# Editing an antibody Fv against the exodeoxyribonuclease 7 small subunit

The starting design was an antibody Fv set against a largely helical site on the small subunit of bacterial exodeoxyribonuclease 7.

Target sequence: MTKKKQVSSFEQNLKRLEEISEKLESEEIGLDDAIELFEKGVKLSKSCLATLKNAELKITELKKDLSDFSDDEDDELDE

Starting design: VH: EVQLVESGGGLVQPGGSLRLSCAASGFTIKFYDIHWVRQAPGKGLEWVAATDALLSYTTYADSVKGRFTISADTSKNTAYLQMNSLRAEDTAVYYCAREMVVVPNAFEYWGQGTLVTVSS VL: DIQMTQSPSSLSASVGDRVTITCRASQSIVDYLAWYQQKPGKAPKLLIYSASSLQSGVPSRFSGSRSGTDFTLTISSLQPEDFATYYCQQNFGGPTFGQGTKVEIK

Binder residues carry H: for the heavy chain or L: for the light chain, and target residues have no prefix. Numbering is sequential along each chain and follows no antibody scheme. All structures and effects on binding described here were computed, and none was measured.

The heavy chain met a highly charged surface. H:D33 and H:D52 formed salt bridges with R16 and K40, and H:E99 formed one with K43. H:L55 lay against R16, E19, I20 and K23, while H:F31 rested on D33 and E36. The light chain sat farther along the target, with L:F92 against A50, T51 and N54.

Each step edited the running best, initially this design, and was compared with it.

## Step 1: H:D52E

H:D52E, in CDR-H2, scored about level with the start and was not kept. The aspartate had paired with both R16 and K40. In a different pose, the longer glutamate kept R16, lost K40 and hydrogen-bonded to Q12, in what may have been an even trade.

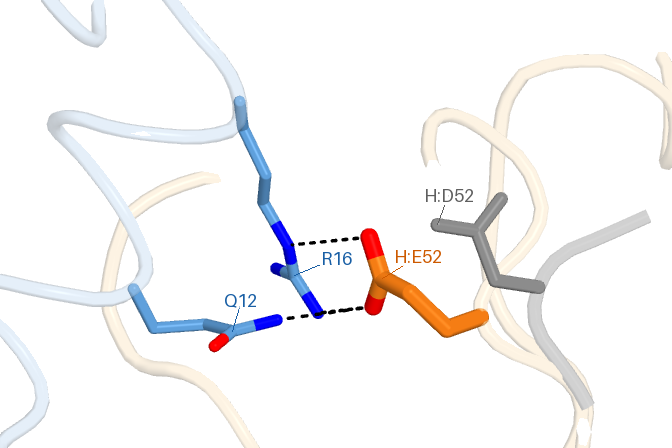
H:D52E near Q12 and R16, with the old binder laid onto the new pose; close-ups show the old side chain in gray, the new one in orange and target residues in blue. Throughout, dashed lines are the polar contacts of just the one model drawn; the discussion ignores those that don't recur across predictions.

## Step 2: H:E99W

Predicted affinity was far lower with H:E99W in CDR-H3. The glutamate had formed a salt bridge with K43, and the variant could not be placed confidently on the target. Lost charge, added bulk or both could have been responsible.

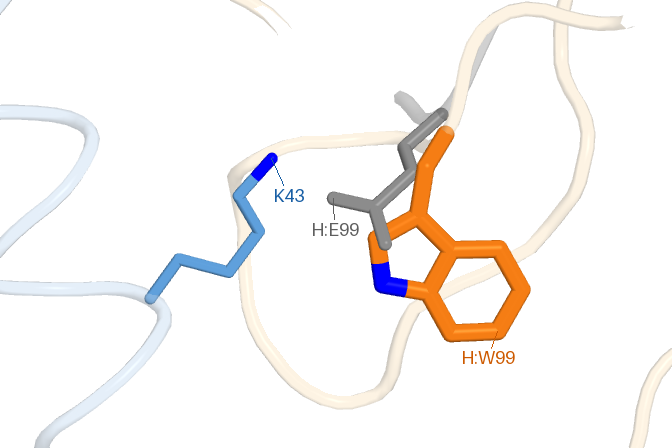
H:E99W near K43, with the variant laid onto the earlier pose.

## Step 3: H:Y57R and H:V102Y

Together, H:Y57R in CDR-H2 and H:V102Y in CDR-H3 scored far below the running best. H:Y57 had lain against Q12 and R16 and hydrogen-bonded to E19, whereas H:V102 only grazed K43 and K46. No reliable pose emerged. An arginine beside R16 might have been repelled, but neither edit was tried alone.

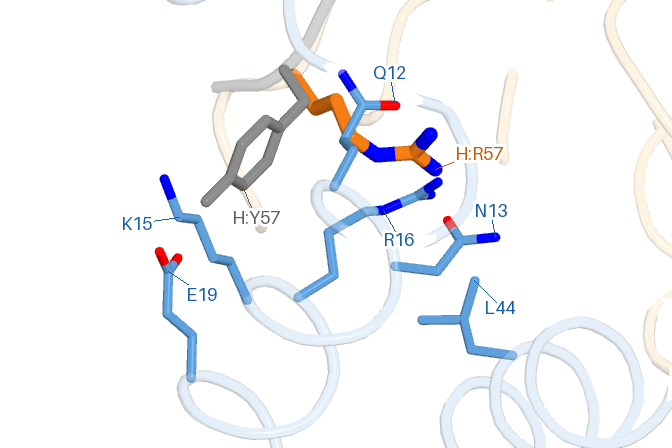
H:Y57R overlaid on the earlier pose, with Q12, N13, K15, R16, E19 and L44.

## Step 4: H:V101K

With H:V101K in CDR-H3, predicted affinity was higher, and this became the running best. Valine had simply rested against E39. Lysine kept that contact and added salt bridges to E36 and E39. These glutamates lie about a helical turn apart, forming an acidic patch that probably suited a long, positive side chain.

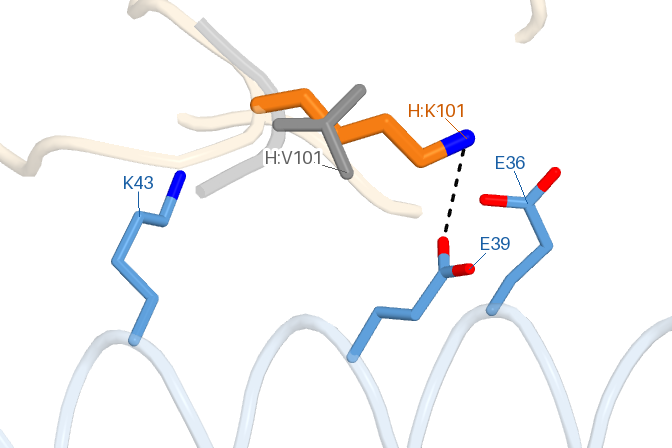
H:V101K with E36, E39 and K43.

## Step 5: L:G94F

L:G94F, in CDR-L3, scored above the running best and was carried forward. Glycine had made no lasting contact, but the phenylalanine ring reached S8 and S9, where a loop of the target enters a helix. Covering this unused surface plausibly helped. Elsewhere, H:Y57 gained K15, L:Y32 gained S47 and H:T59 hydrogen-bonded to Q12, while H:L54 left K23.

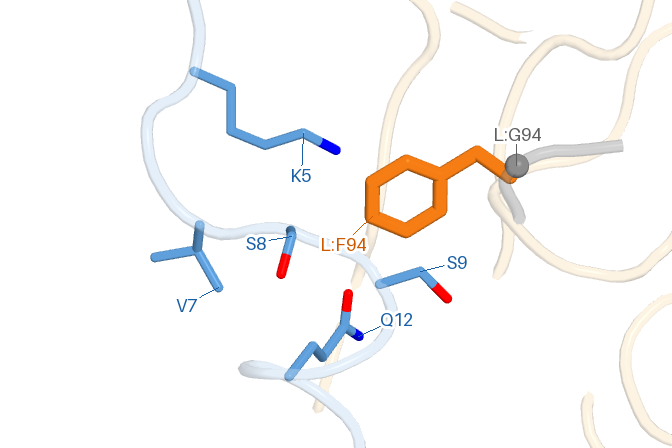
L:G94F with K5, V7, S8, S9 and Q12.

## Step 6: H:F31Y and L:F94Y

Pairing H:F31Y in CDR-H1 with L:F94Y gave higher predicted affinity and a new running best. Both rings kept their contacts and gained a hydroxyl. H:Y31 hydrogen-bonded to the target's D33, and L:Y94 to the backbone of V7. H:L54 also settled against E36 and K40, and H:L55 against K40. Tyrosine seemed suited to these polar surfaces, though the gain could not be assigned to either edit.

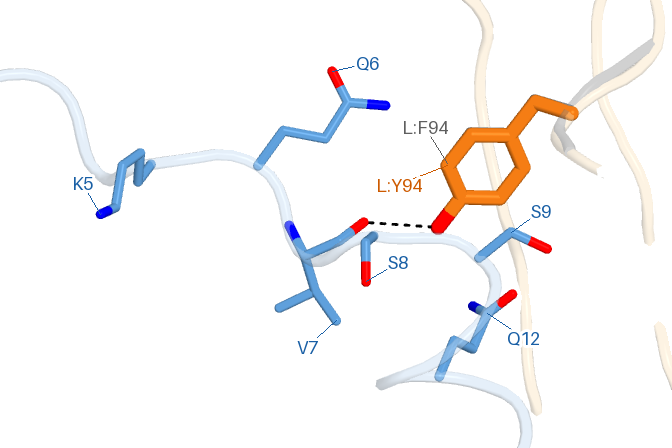
L:F94Y with K5, Q6, V7, S8, S9 and Q12.

## Step 7: H:L55R

The CDR-H2 edit H:L55R scored far below the running best. Leucine had nestled among I20, L37, R16, E19, K23 and K40, whose long charged side chains also offer nonpolar stems. Arginine held no stable contact, and neighboring H:D52 and H:L54 lost packing too. A positive charge was probably a poor match for a greasy patch with a mostly basic rim.

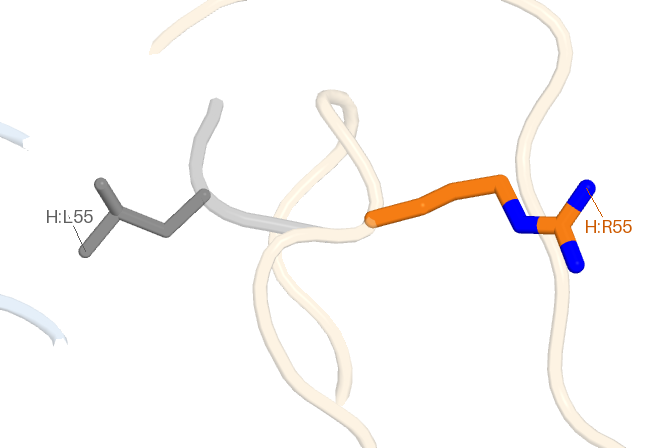
H:L55R with the old binder laid onto the new pose, where no target residue was close enough to draw.

## Step 8: H:K30Y and H:P104W

Predicted affinity was lower when H:K30Y in CDR-H1 accompanied H:P104W in CDR-H3. H:K30 had formed a salt bridge with the target's D33, which tyrosine only brushed. Tryptophan extended proline's contact with K43 to S9, N13 and L44. The wider footprint did not rescue the pair, and the cost could have come from the lost bridge or from replacing a rigid proline.

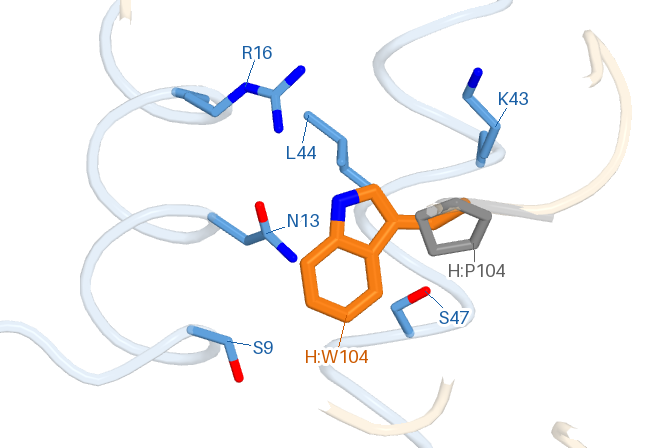
H:P104W with S9, N13, R16, K43, L44 and S47.

## Step 9: H:K101T

H:K101T left predicted affinity far lower. Short, neutral threonine gave up the salt bridges to E36 and E39 and only skimmed K43. H:L54 lost E36 and K40, and H:L55 lost K40, although H:Y57 gained E19 and H:T59 gained Q6. Along with step 4, this suggested that reaching the acidic patch with a positive charge mattered.

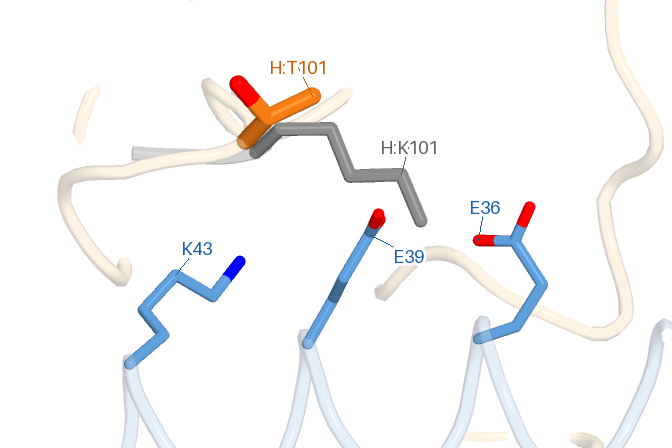
H:K101T with E36, E39 and K43.

## Step 10: H:V102T

H:V102T left predicted affinity essentially unchanged and was not adopted. Valine and the similarly shaped threonine both made only glancing contact with K43, so the new hydroxyl apparently had little to engage.

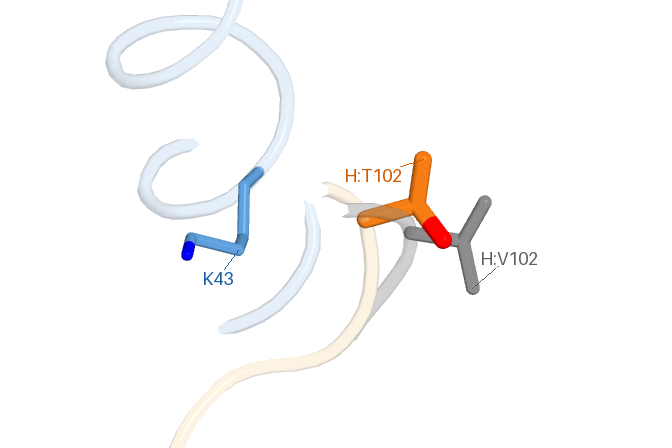
H:V102T beside K43.

## Step 11: H:Y31K

The H:Y31K variant scored on a par with the running best, which stayed in place. Lysine gave up tyrosine's hydrogen bond and packing with the target's D33, kept E36 and formed a salt bridge with D32. This acidic stretch seemed to accept either a polar ring or a positive charge.

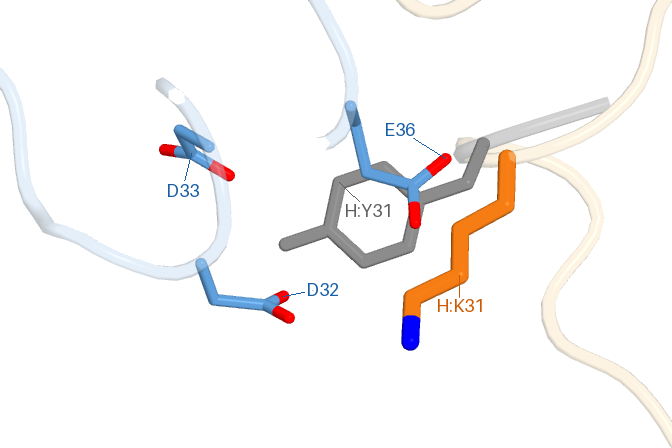
H:Y31K with the target's D32, D33 and E36.

## Step 12: H:V102T and L:G93D

Combining H:V102T with L:G93D in CDR-L3 made no clear difference to predicted affinity, and neither was retained. H:T102 again grazed K43. Where glycine had hardly met S9, aspartate hydrogen-bonded to its side chain and backbone. These bonds may have only repaid the cost of taking a carboxylate partly out of water.

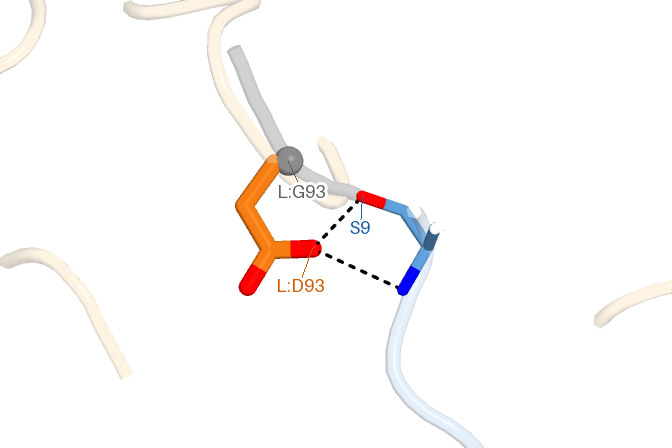
L:G93D beside S9.

## Step 13: H:D33W

With H:D33W in CDR-H1, the design scored far below the running best. The aspartate had bridged R16 and K40, and the variant had no dependable pose. As at H:99, a large neutral ring had replaced an acid facing basic residues, so the effects of charge and size could not be separated.

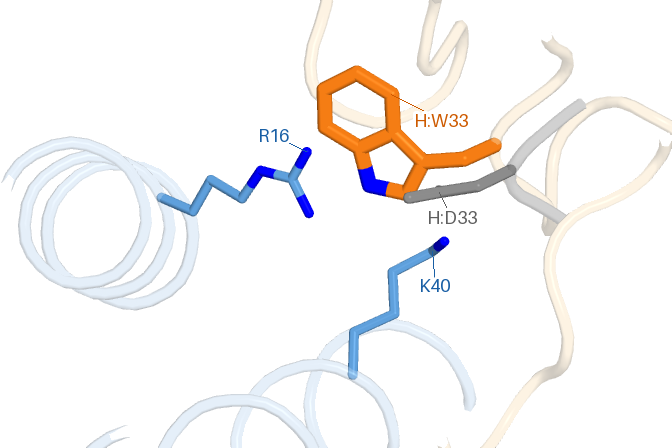
H:D33W with R16 and K40.

## Step 14: H:Y57F and L:Y94F

H:Y57F together with L:Y94F scored about the same as the running best, and the tyrosines stayed. H:F57 kept K15 and R16 and exchanged Q12 for E19. L:F94 lost the hydrogen bond to V7 but still covered S8 and S9. The rings therefore appeared to matter more than their hydroxyls, unless the edits offset each other.

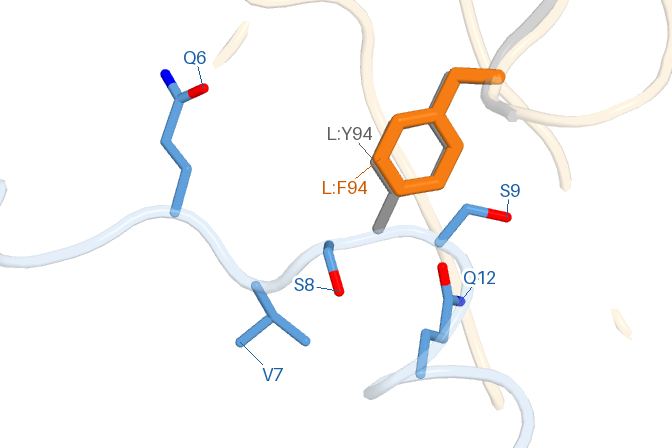
L:Y94F with Q6, V7, S8, S9 and Q12.

## Step 15: H:Y57H

Predicted affinity held steady with H:Y57H, which was not carried forward. Histidine left Q12 and K15, stayed against R16, and both touched and hydrogen-bonded to E19. H:T59 swapped its hydrogen bond with Q12 for simple packing. A smaller ring apparently served as well here.

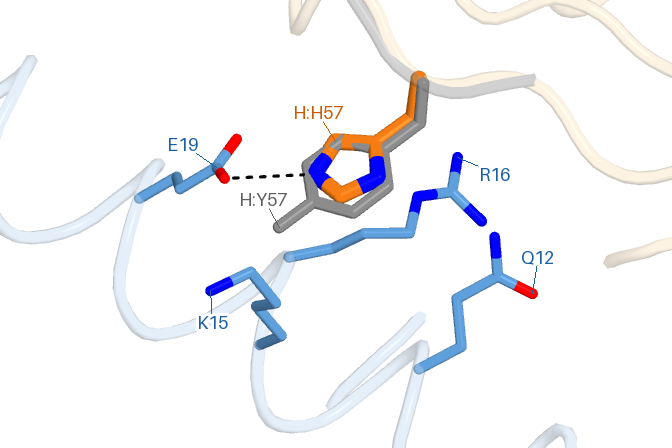
H:Y57H with Q12, K15, R16 and E19.

## Step 16: H:V102I

H:V102I scored neither clearly above nor below the running best, so valine remained. The slightly larger isoleucine still only brushed K43, consistent with a position at the margin of the interface.

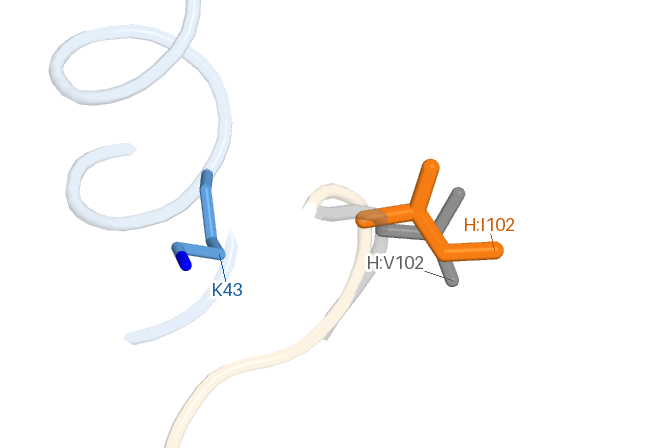
H:V102I beside K43.

## Step 17: L:S28P

For L:S28P in CDR-L1, predicted affinity was about the same, and the running best stood. Proline lost serine's side-chain hydrogen bond to N54 but kept the backbone one. Elsewhere, H:K65 packed against Q6 and L:Y32 hydrogen-bonded to the backbone of S47, while H:Y57 left Q12. The serine hydroxyl appeared dispensable.

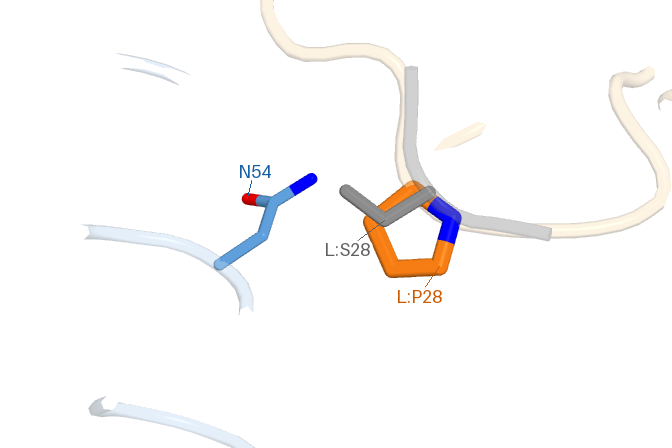
L:S28P beside N54.

## The final design

The best design overall came from step 6 and differed from the start by H:F31Y, H:V101K and L:G94Y. It scored far above the start, and its interface was predicted with confidence.

Final design: VH: EVQLVESGGGLVQPGGSLRLSCAASGFTIKYYDIHWVRQAPGKGLEWVAATDALLSYTTYADSVKGRFTISADTSKNTAYLQMNSLRAEDTAVYYCAREMKVVPNAFEYWGQGTLVTVSS VL: DIQMTQSPSSLSASVGDRVTITCRASQSIVDYLAWYQQKPGKAPKLLIYSASSLQSGVPSRFSGSRSGTDFTLTISSLQPEDFATYYCQQNFGYPTFGQGTKVEIK

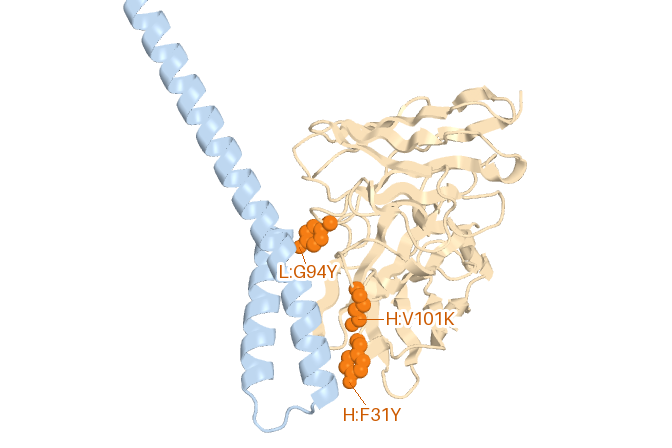
The final complex, with the target in pale blue, the binder in pale orange and the side chains that differ from the start as orange spheres.

## What this target wants from a binder

The predictions favored matching charge patch by patch. That meant acids at H:33 and H:52 facing R16 and K40, an acid at H:99 facing K43, and lysine at H:101 reaching E36 and E39. They also favored leucine at H:55 against I20 and L37, and an aromatic ring at L:94 over S8 and S9. L:Y32 and L:F92 covered the stretch from S47 to N54, but were never varied.

Other positions allowed more choice. Tyrosine or lysine scored alike at H:31, as did tyrosine or histidine at H:57, and valine, threonine or isoleucine at H:102. Extra hydrogen bonds or a wider footprint did not guarantee higher predicted affinity.

The predictions argued most clearly against tryptophan in place of the acids at H:33 or H:99, arginine at H:55, and a short, neutral side chain at H:101. They also disfavored H:Y57R with H:V102Y and H:K30Y with H:P104W, although those edits were judged only as pairs.